# Mutating a nanobody against a Geobacillus DUF5082 protein

A single tyrosine is the only aromatic residue in the largely helical site considered here, where it lies among aliphatic and charged side chains. The target is a DUF5082 domain-containing protein from Geobacillus, possibly one domain of it, and the binder is a nanobody. All structures and binding effects are computed rather than measured, and may be mistaken.

Target sequence: MSEEHEIGEGIQVSSTLESIEKEIKRRAYETAISILRSYQGQVHEAMGEFRDGIRSFHRANDEYIPHWQGEAREAYEWIYADLKQLETRIGTTADELVDEISREIARLRRKIEEL

Starting nanobody: QVQLQESGGGLVQAGGSLRLSCAASAATAGFAFWGWYRQAPGKERAAAAAADADGNTIAADSVKGRFTISRDNAKNTVYLQMNSLKPEDTAVYYCAALIVLGPDRYYWGQGTQVTVSS

Predicted starting complex, target first:
Amino acid sequence: MSEEHEIGEGIQVSSTLESIEKEIKRRAYETAISILRSYQGQVHEAMGEFRDGIRSFHRANDEYIPHWQGEAREAYEWIYADLKQLETRIGTTADELVDEISREIARLRRKIEEL
Amino acid sequence: QVQLQESGGGLVQAGGSLRLSCAASAATAGFAFWGWYRQAPGKERAAAAAADADGNTIAADSVKGRFTISRDNAKNTVYLQMNSLKPEDTAVYYCAALIVLGPDRYYWGQGTQVTVSS
């Protein structure tokens, strides 16, 4: 009954209605998944750029740090330590966001399967 | 939240035309589908025609070639041009929108009566 669309005259009308509504929902769910996947790619790209920036900052200063003394060197070490802590916190936030998006994609795929 | 308001229904002779309009109270670019359902007397509500966010359409076989849907997000309005109307098109026509990010959400208008006399 619930699996076959060939059951009874009333089911014939309901099956036609269900077919059109299912197609509307399928397209909507697939579009949402595509958008979410694109957003995940953007998050990964942004995090890669951020990490590359911190690495480049450190490498650029690596040539000059041996010549810095006193307060200047201490200031650099504080700034770099802060940048590394920020990298960790932003990285954790980005990972959590990607995981939440993955869970939403899985939910949308389940909705498609249940059509 | 979002309110949908239909207009343009009425009484028309078979072979005639009507244009339904549906205005939304909020921005419509996020509507995954936006379109028209209809409910004839004694029947279940059924999708007649809808457009997705990209303007792609789907329509019931019974109205293909006669009904044309268009979506204008700049005006927050969707239109249903109904041509070559038949008595079997007599129904209450409901504007409906579907949002699917997060829980599925349908928004429905109050309905507008279309009556096609023979």

Numbering is sequential along each chain, and residues belong to the nanobody unless marked as the target's. Each mutant is built on and compared with the incumbent, the best design so far.

## 1. Position 106

The mutation is Y to F at position 106, where the CDR3 tyrosine packs against target K25. Our model suggests that it hinders recognition of the target. No reliable pose emerges. Phenylalanine keeps the ring, so the hydroxyl may matter, although the packing contact alone does not explain why.

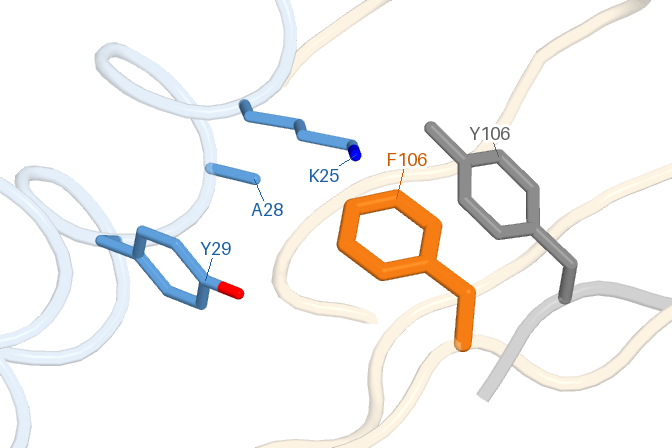
Y to F at position 106 near target K25, A28 and Y29, with the old side chain gray, the new one orange and target residues blue. Dashes in these pictures mark polar contacts in a single prediction; a bond that most other predictions lack is treated as absent in the text.

## 2. Positions 33, 57 and 98

This mutant combines F to Q at position 33, T to Q at 57 and L to D at 98. F33 lies against target I24 and R27, T57 makes a backbone hydrogen bond with target R27, and L98 grazes target I24, K25 and A28. Placed in the incumbent, the set shifts predicted binding unfavorably. The complex cannot be modelled with confidence. Polar groups may suit this hydrophobic patch poorly, but no single mutation can be blamed.

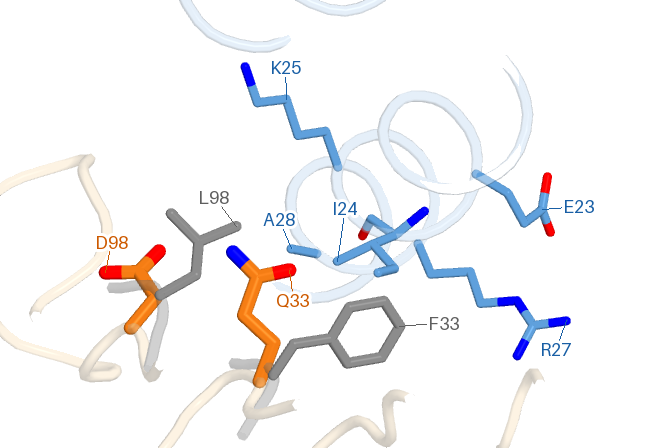
F to Q at position 33 and L to D at 98, overlaid on the earlier pose near target I24, R27 and A28.

## 3. Positions 102 and 105

In CDR3, G to P at position 102 accompanies R to E at 105. The glycine backbone hydrogen-bonds to target E104 and K111, while R105 has no lasting contact. Against the incumbent, the predicted outcome is a loss, with no dependable pose. Proline lacks an amide hydrogen and restricts the backbone, which could disrupt those bonds, though the charge reversal may also contribute.

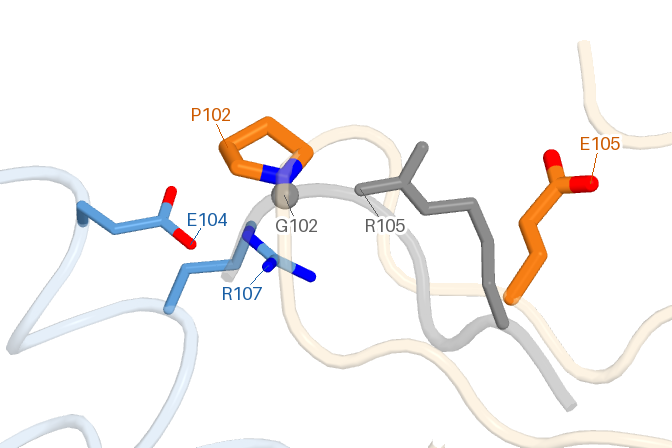
G to P at position 102 and R to E at 105, with target E104 and R107.

## 4. Positions 57, 102 and 104

The mutations are T to W at position 57, G to L at 102 and D to N at 104. T57 and G102 make the backbone bonds already described, and D104 packs against and hydrogen-bonds to target Y29 while forming a salt bridge with target K111. Modelled engagement of the target declines, and the placement becomes uncertain. Added bulk and the missing charge are both plausible causes.

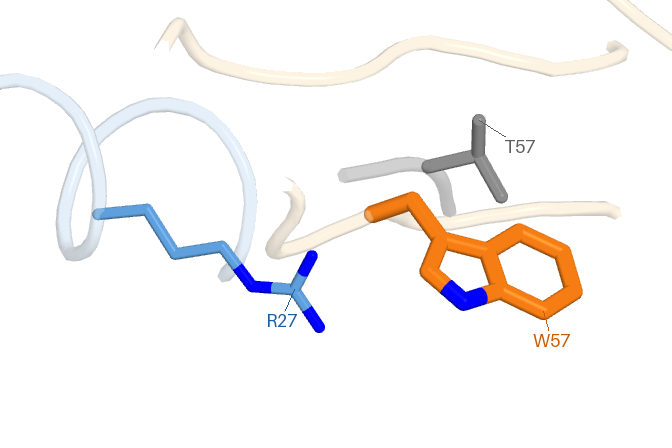
T to W at position 57, overlaid on the earlier pose beside target R27.

## 5. Positions 57, 100 and 103

Here T to S at position 57 joins V to I at 100 and P to L at 103. T57 bonds to target R27, V100 rests on target A28 and Y29, and P103 brushes target K111. Our model suggests that the combination impairs recognition. It yields no trustworthy pose, so contacts cannot explain the result, but losing the proline might alter the loop's shape.

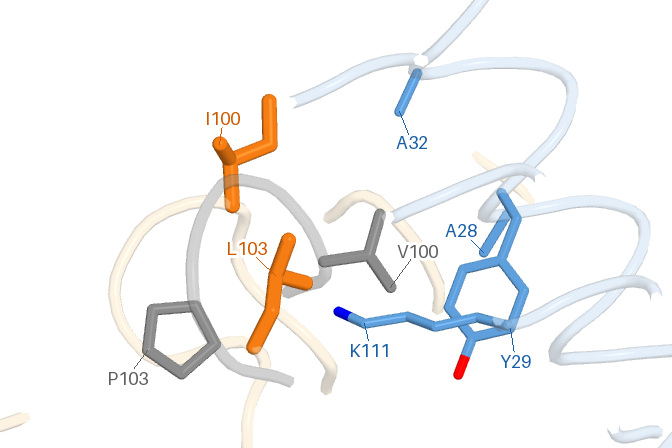
V to I at position 100 and P to L at 103, overlaid on the earlier pose near target A28, Y29 and K111.

## 6. Positions 32 and 100

This mutant carries A to W at position 32 and V to W at 100. Both original residues touch target A28, and V100 also meets target Y29. In the incumbent, the pair moves computed binding in an unfavorable direction. No convincing complex forms, perhaps because two indole rings cannot fit where small side chains lie close to the helix.

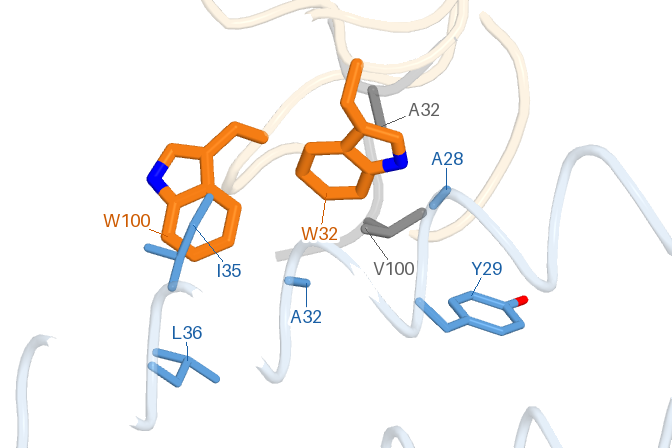
A to W at position 32 and V to W at 100, overlaid on the earlier pose near target A28, Y29 and A32.

## 7. Positions 34 and 101

W to M at position 34 is paired with L to Y at 101. W34 has no persistent target contact, and L101 only skims target A32, L36 and E104. Relative to the incumbent, the predicted outcome is a gain, and both mutations are carried forward. The pose shifts, and Y101 packs against target A32 and L36, while M34 makes no steady contact. The broad ring probably covers this hydrophobic surface better, though this mutant cannot separate the two mutations.

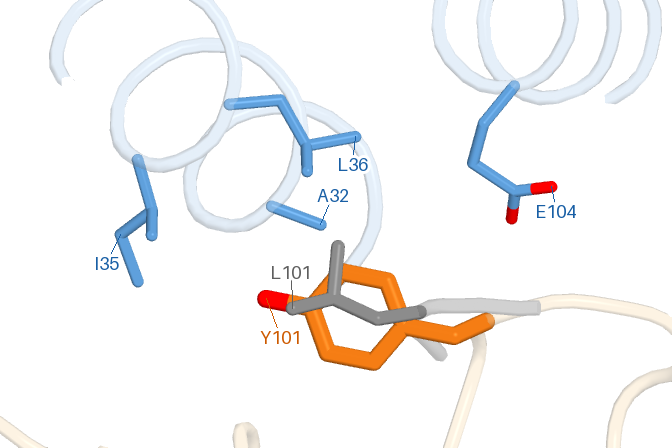
L to Y at position 101 near target A32, I35 and L36, with the old binder overlaid on the new pose.

## 8. Position 58

The mutation is I to L at position 58, a CDR2 residue now contacting target I20, E23 and R27. Predicted engagement is essentially unchanged, so isoleucine stays. Leucine lies against target E23, I24 and R27, suggesting that either isomer supplies enough hydrocarbon surface.

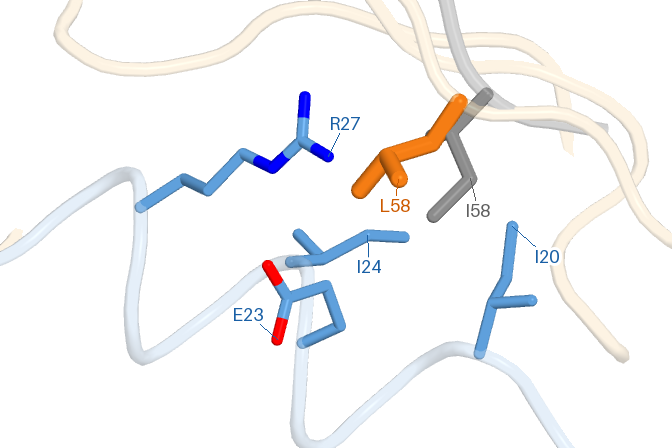
I to L at position 58 among target I20, E23, I24 and R27.

## 9. Position 53

A to I at position 53 enlarges a CDR2 residue with no regular target contact. Our model suggests that it has little effect on recognition, and alanine is retained. I53 does reach target I35, but this apparently peripheral contact brings no net benefit.

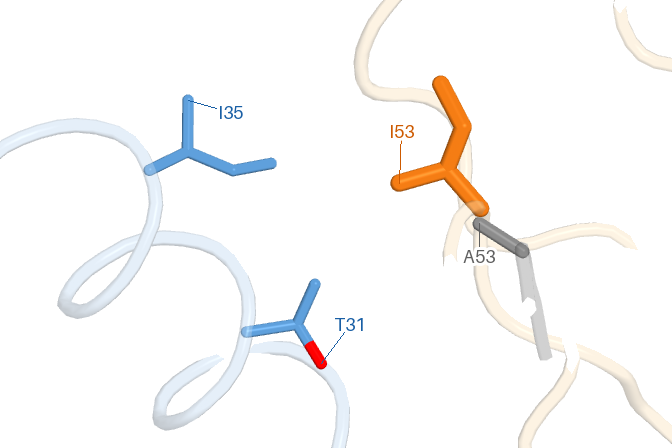
A to I at position 53, with target T31 and I35.

## 10. Positions 33, 103 and 106

The mutations are F to V at position 33, P to Y at 103 and Y to F at 106. F33 covers target I24, R27 and A28, and P103 lightly touches target K111. Y106 packs on target K25 and now also hydrogen-bonds to target E21. Introduced into the incumbent, the three shift predicted binding sharply for the worse, leaving no reliable pose. Phenylalanine cannot make that hydrogen bond, consistent with the first mutant, and valine probably covers less of the helix, but their shares are unresolved.

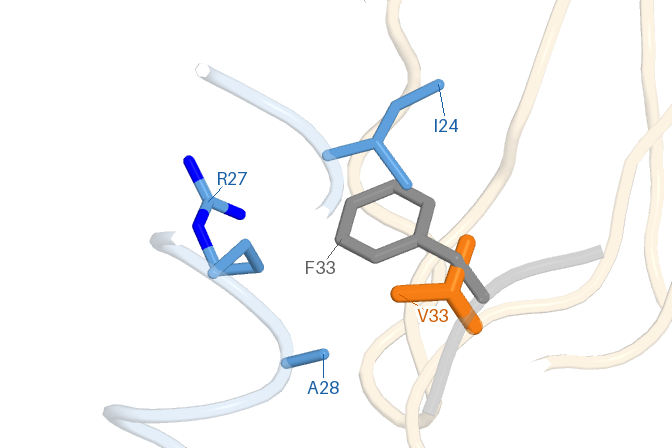
F to V at position 33 beside target I24, R27 and A28.

## 11. Positions 50, 104 and 107

This mutant unites A to T at position 50, D to R at 104 and Y to L at 107. A50 sits against target I24, D104 engages target Y29 and K111, and Y107 has no stable contact. Compared with the incumbent, the computed outcome is a large loss, and no pose is credible. Arginine may be repelled by the nearby target lysines, although crowding at position 50 could also contribute.

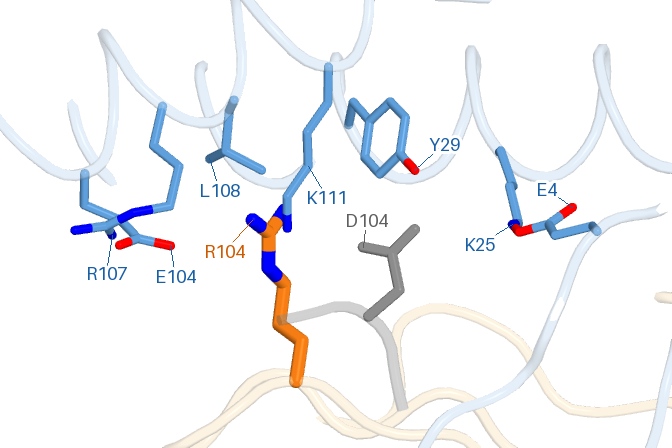
D to R at position 104, overlaid on the earlier pose near target K25, Y29, R107 and K111.

## 12. Position 101

Y to L at position 101 restores the original residue in place of the ring lying on target A32 and L36, with M34 retained. Predicted engagement weakens, and tyrosine stays. Leucine makes only glancing contact with target A32, L36, E104 and L108. This reversion isolates a contribution from Y101, probably through fuller packing, and leaves the value of M34 unsettled.

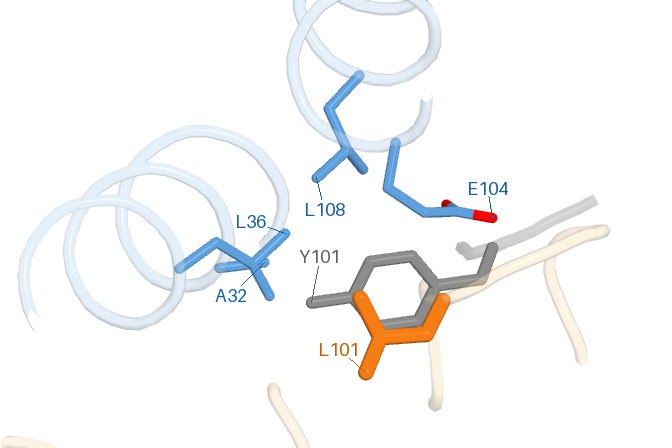
Y to L at position 101 near target A32 and L36, with the old binder overlaid on the new pose.

## 13. Position 32

The mutation is A to N at position 32, where the CDR1 alanine touches target A28. Our model suggests that it enhances recognition, and the mutant becomes the incumbent. N32 packs on the same residue without a new partner, so the contacts do not explain the gain. A modestly larger side chain may simply fit more snugly.

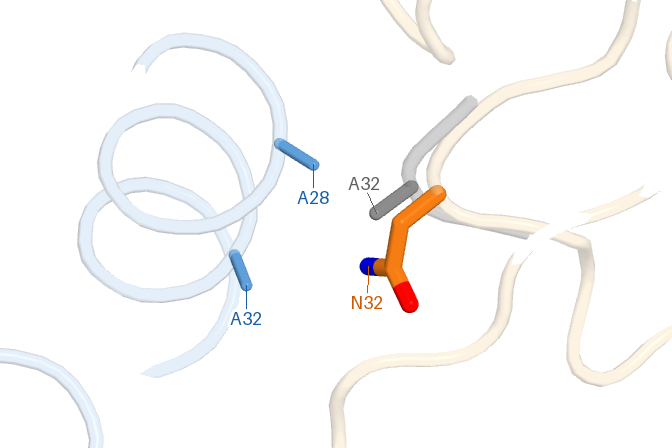
A to N at position 32 near target A28 and A32, with the old binder overlaid on the new pose.

## 14. Position 102

G to W at position 102 replaces a glycine whose backbone now hydrogen-bonds to target E104, R107 and K111. In the incumbent, it shifts predicted binding very unfavorably. No dependable pose remains. The loop probably needs glycine's small size or conformational freedom to approach the helix, which also fits the mutants containing proline or leucine here.

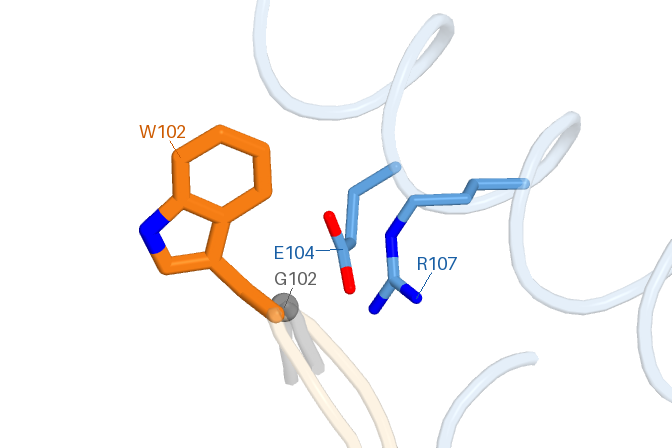
G to W at position 102, overlaid on the earlier pose beside target E104 and R107.

## 15. Position 58

I to T at position 58 alters a side chain now packed against target E23, I24 and R27. Against the incumbent, the modelled outcome is a loss. Threonine keeps only the contact with target E23. Since leucine is tolerated, the position appears to need hydrophobic reach more than a branched beta carbon.

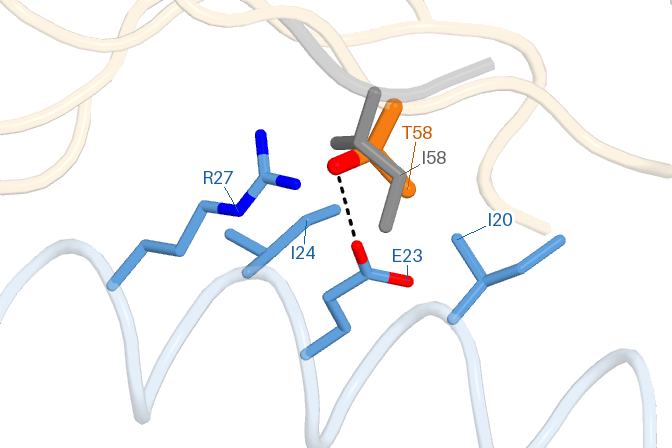
I to T at position 58 among target I20, E23, I24 and R27.

## 16. Positions 54, 56 and 103

The mutations are D to N at position 54, N to D at 56 and P to G at 103. D54 grazes target T31, N56 has no steady contact, and P103 brushes target R107 and K111. Predicted engagement improves, and all three are kept.

The new residues touch little: N54 skims target T31, G103 skims target R107, and D56 still has no regular partner. Elsewhere, framework Y37 gains packing on target V13, and R45 packs on target I11 and forms a backbone-to-backbone hydrogen bond with target S14. Meanwhile V100, G102 and D104 lose their bonds to target K111. A more flexible CDR3 may let the nanobody settle differently, but no mutation can be credited alone.

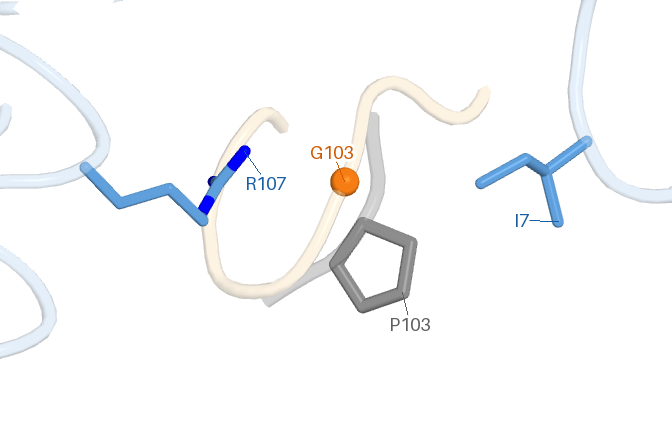
P to G at position 103 with target I7 and R107, the old binder overlaid on the new pose.

## What the predictions favor

The best design overall carries N32, M34, N54, D56, Y101 and G103. It is predicted to bind far better than the starting nanobody, with moderate confidence in the modelled interface.

Final nanobody: QVQLQESGGGLVQAGGSLRLSCAASAATAGFNFMGWYRQAPGKERAAAAAADANGDTIAADSVKGRFTISRDNAKNTVYLQMNSLKPEDTAVYYCAALIVYGGDRYYWGQGTQVTVSS

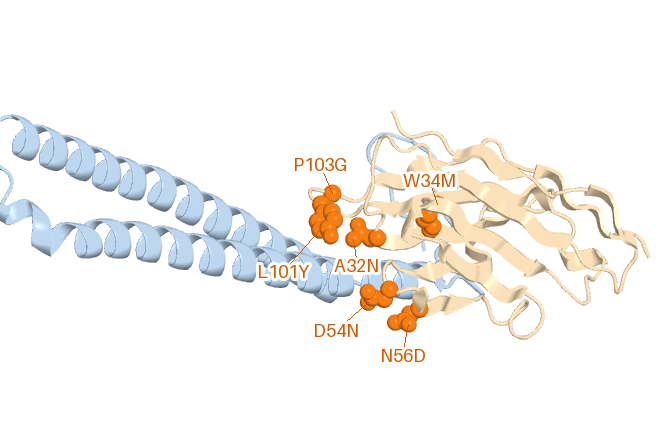
The final complex, with the target pale blue, the binder pale orange and side chains that differ from the start as orange spheres.

The predictions favor hydrophobic cover along the target helix spanning I20 to L36. Single mutations support tyrosine at 101 over target A32 and L36, isoleucine or leucine at 58 near target I24 and R27, and asparagine over alanine at 32. F33, A50 and V100 complete this surface, though they are only ever mutated in combination. Framework Y37, R45 and W108 add contacts with the target loop around I11 and V13.

Polar contacts flank this packing. The models favor tyrosine at 106, which hydrogen-bonds to target E21, and glycine at 102, whose backbone bonds to target E104. With less direct support, they favor an acid at 104, which in the final design pairs with target K25 and hydrogen-bonds to target Y29. They argue against bulk at 102, a short polar residue at 58 and removal of the hydroxyl at 106, and more tentatively against paired tryptophans at 32 and 100 or a positive charge at 104.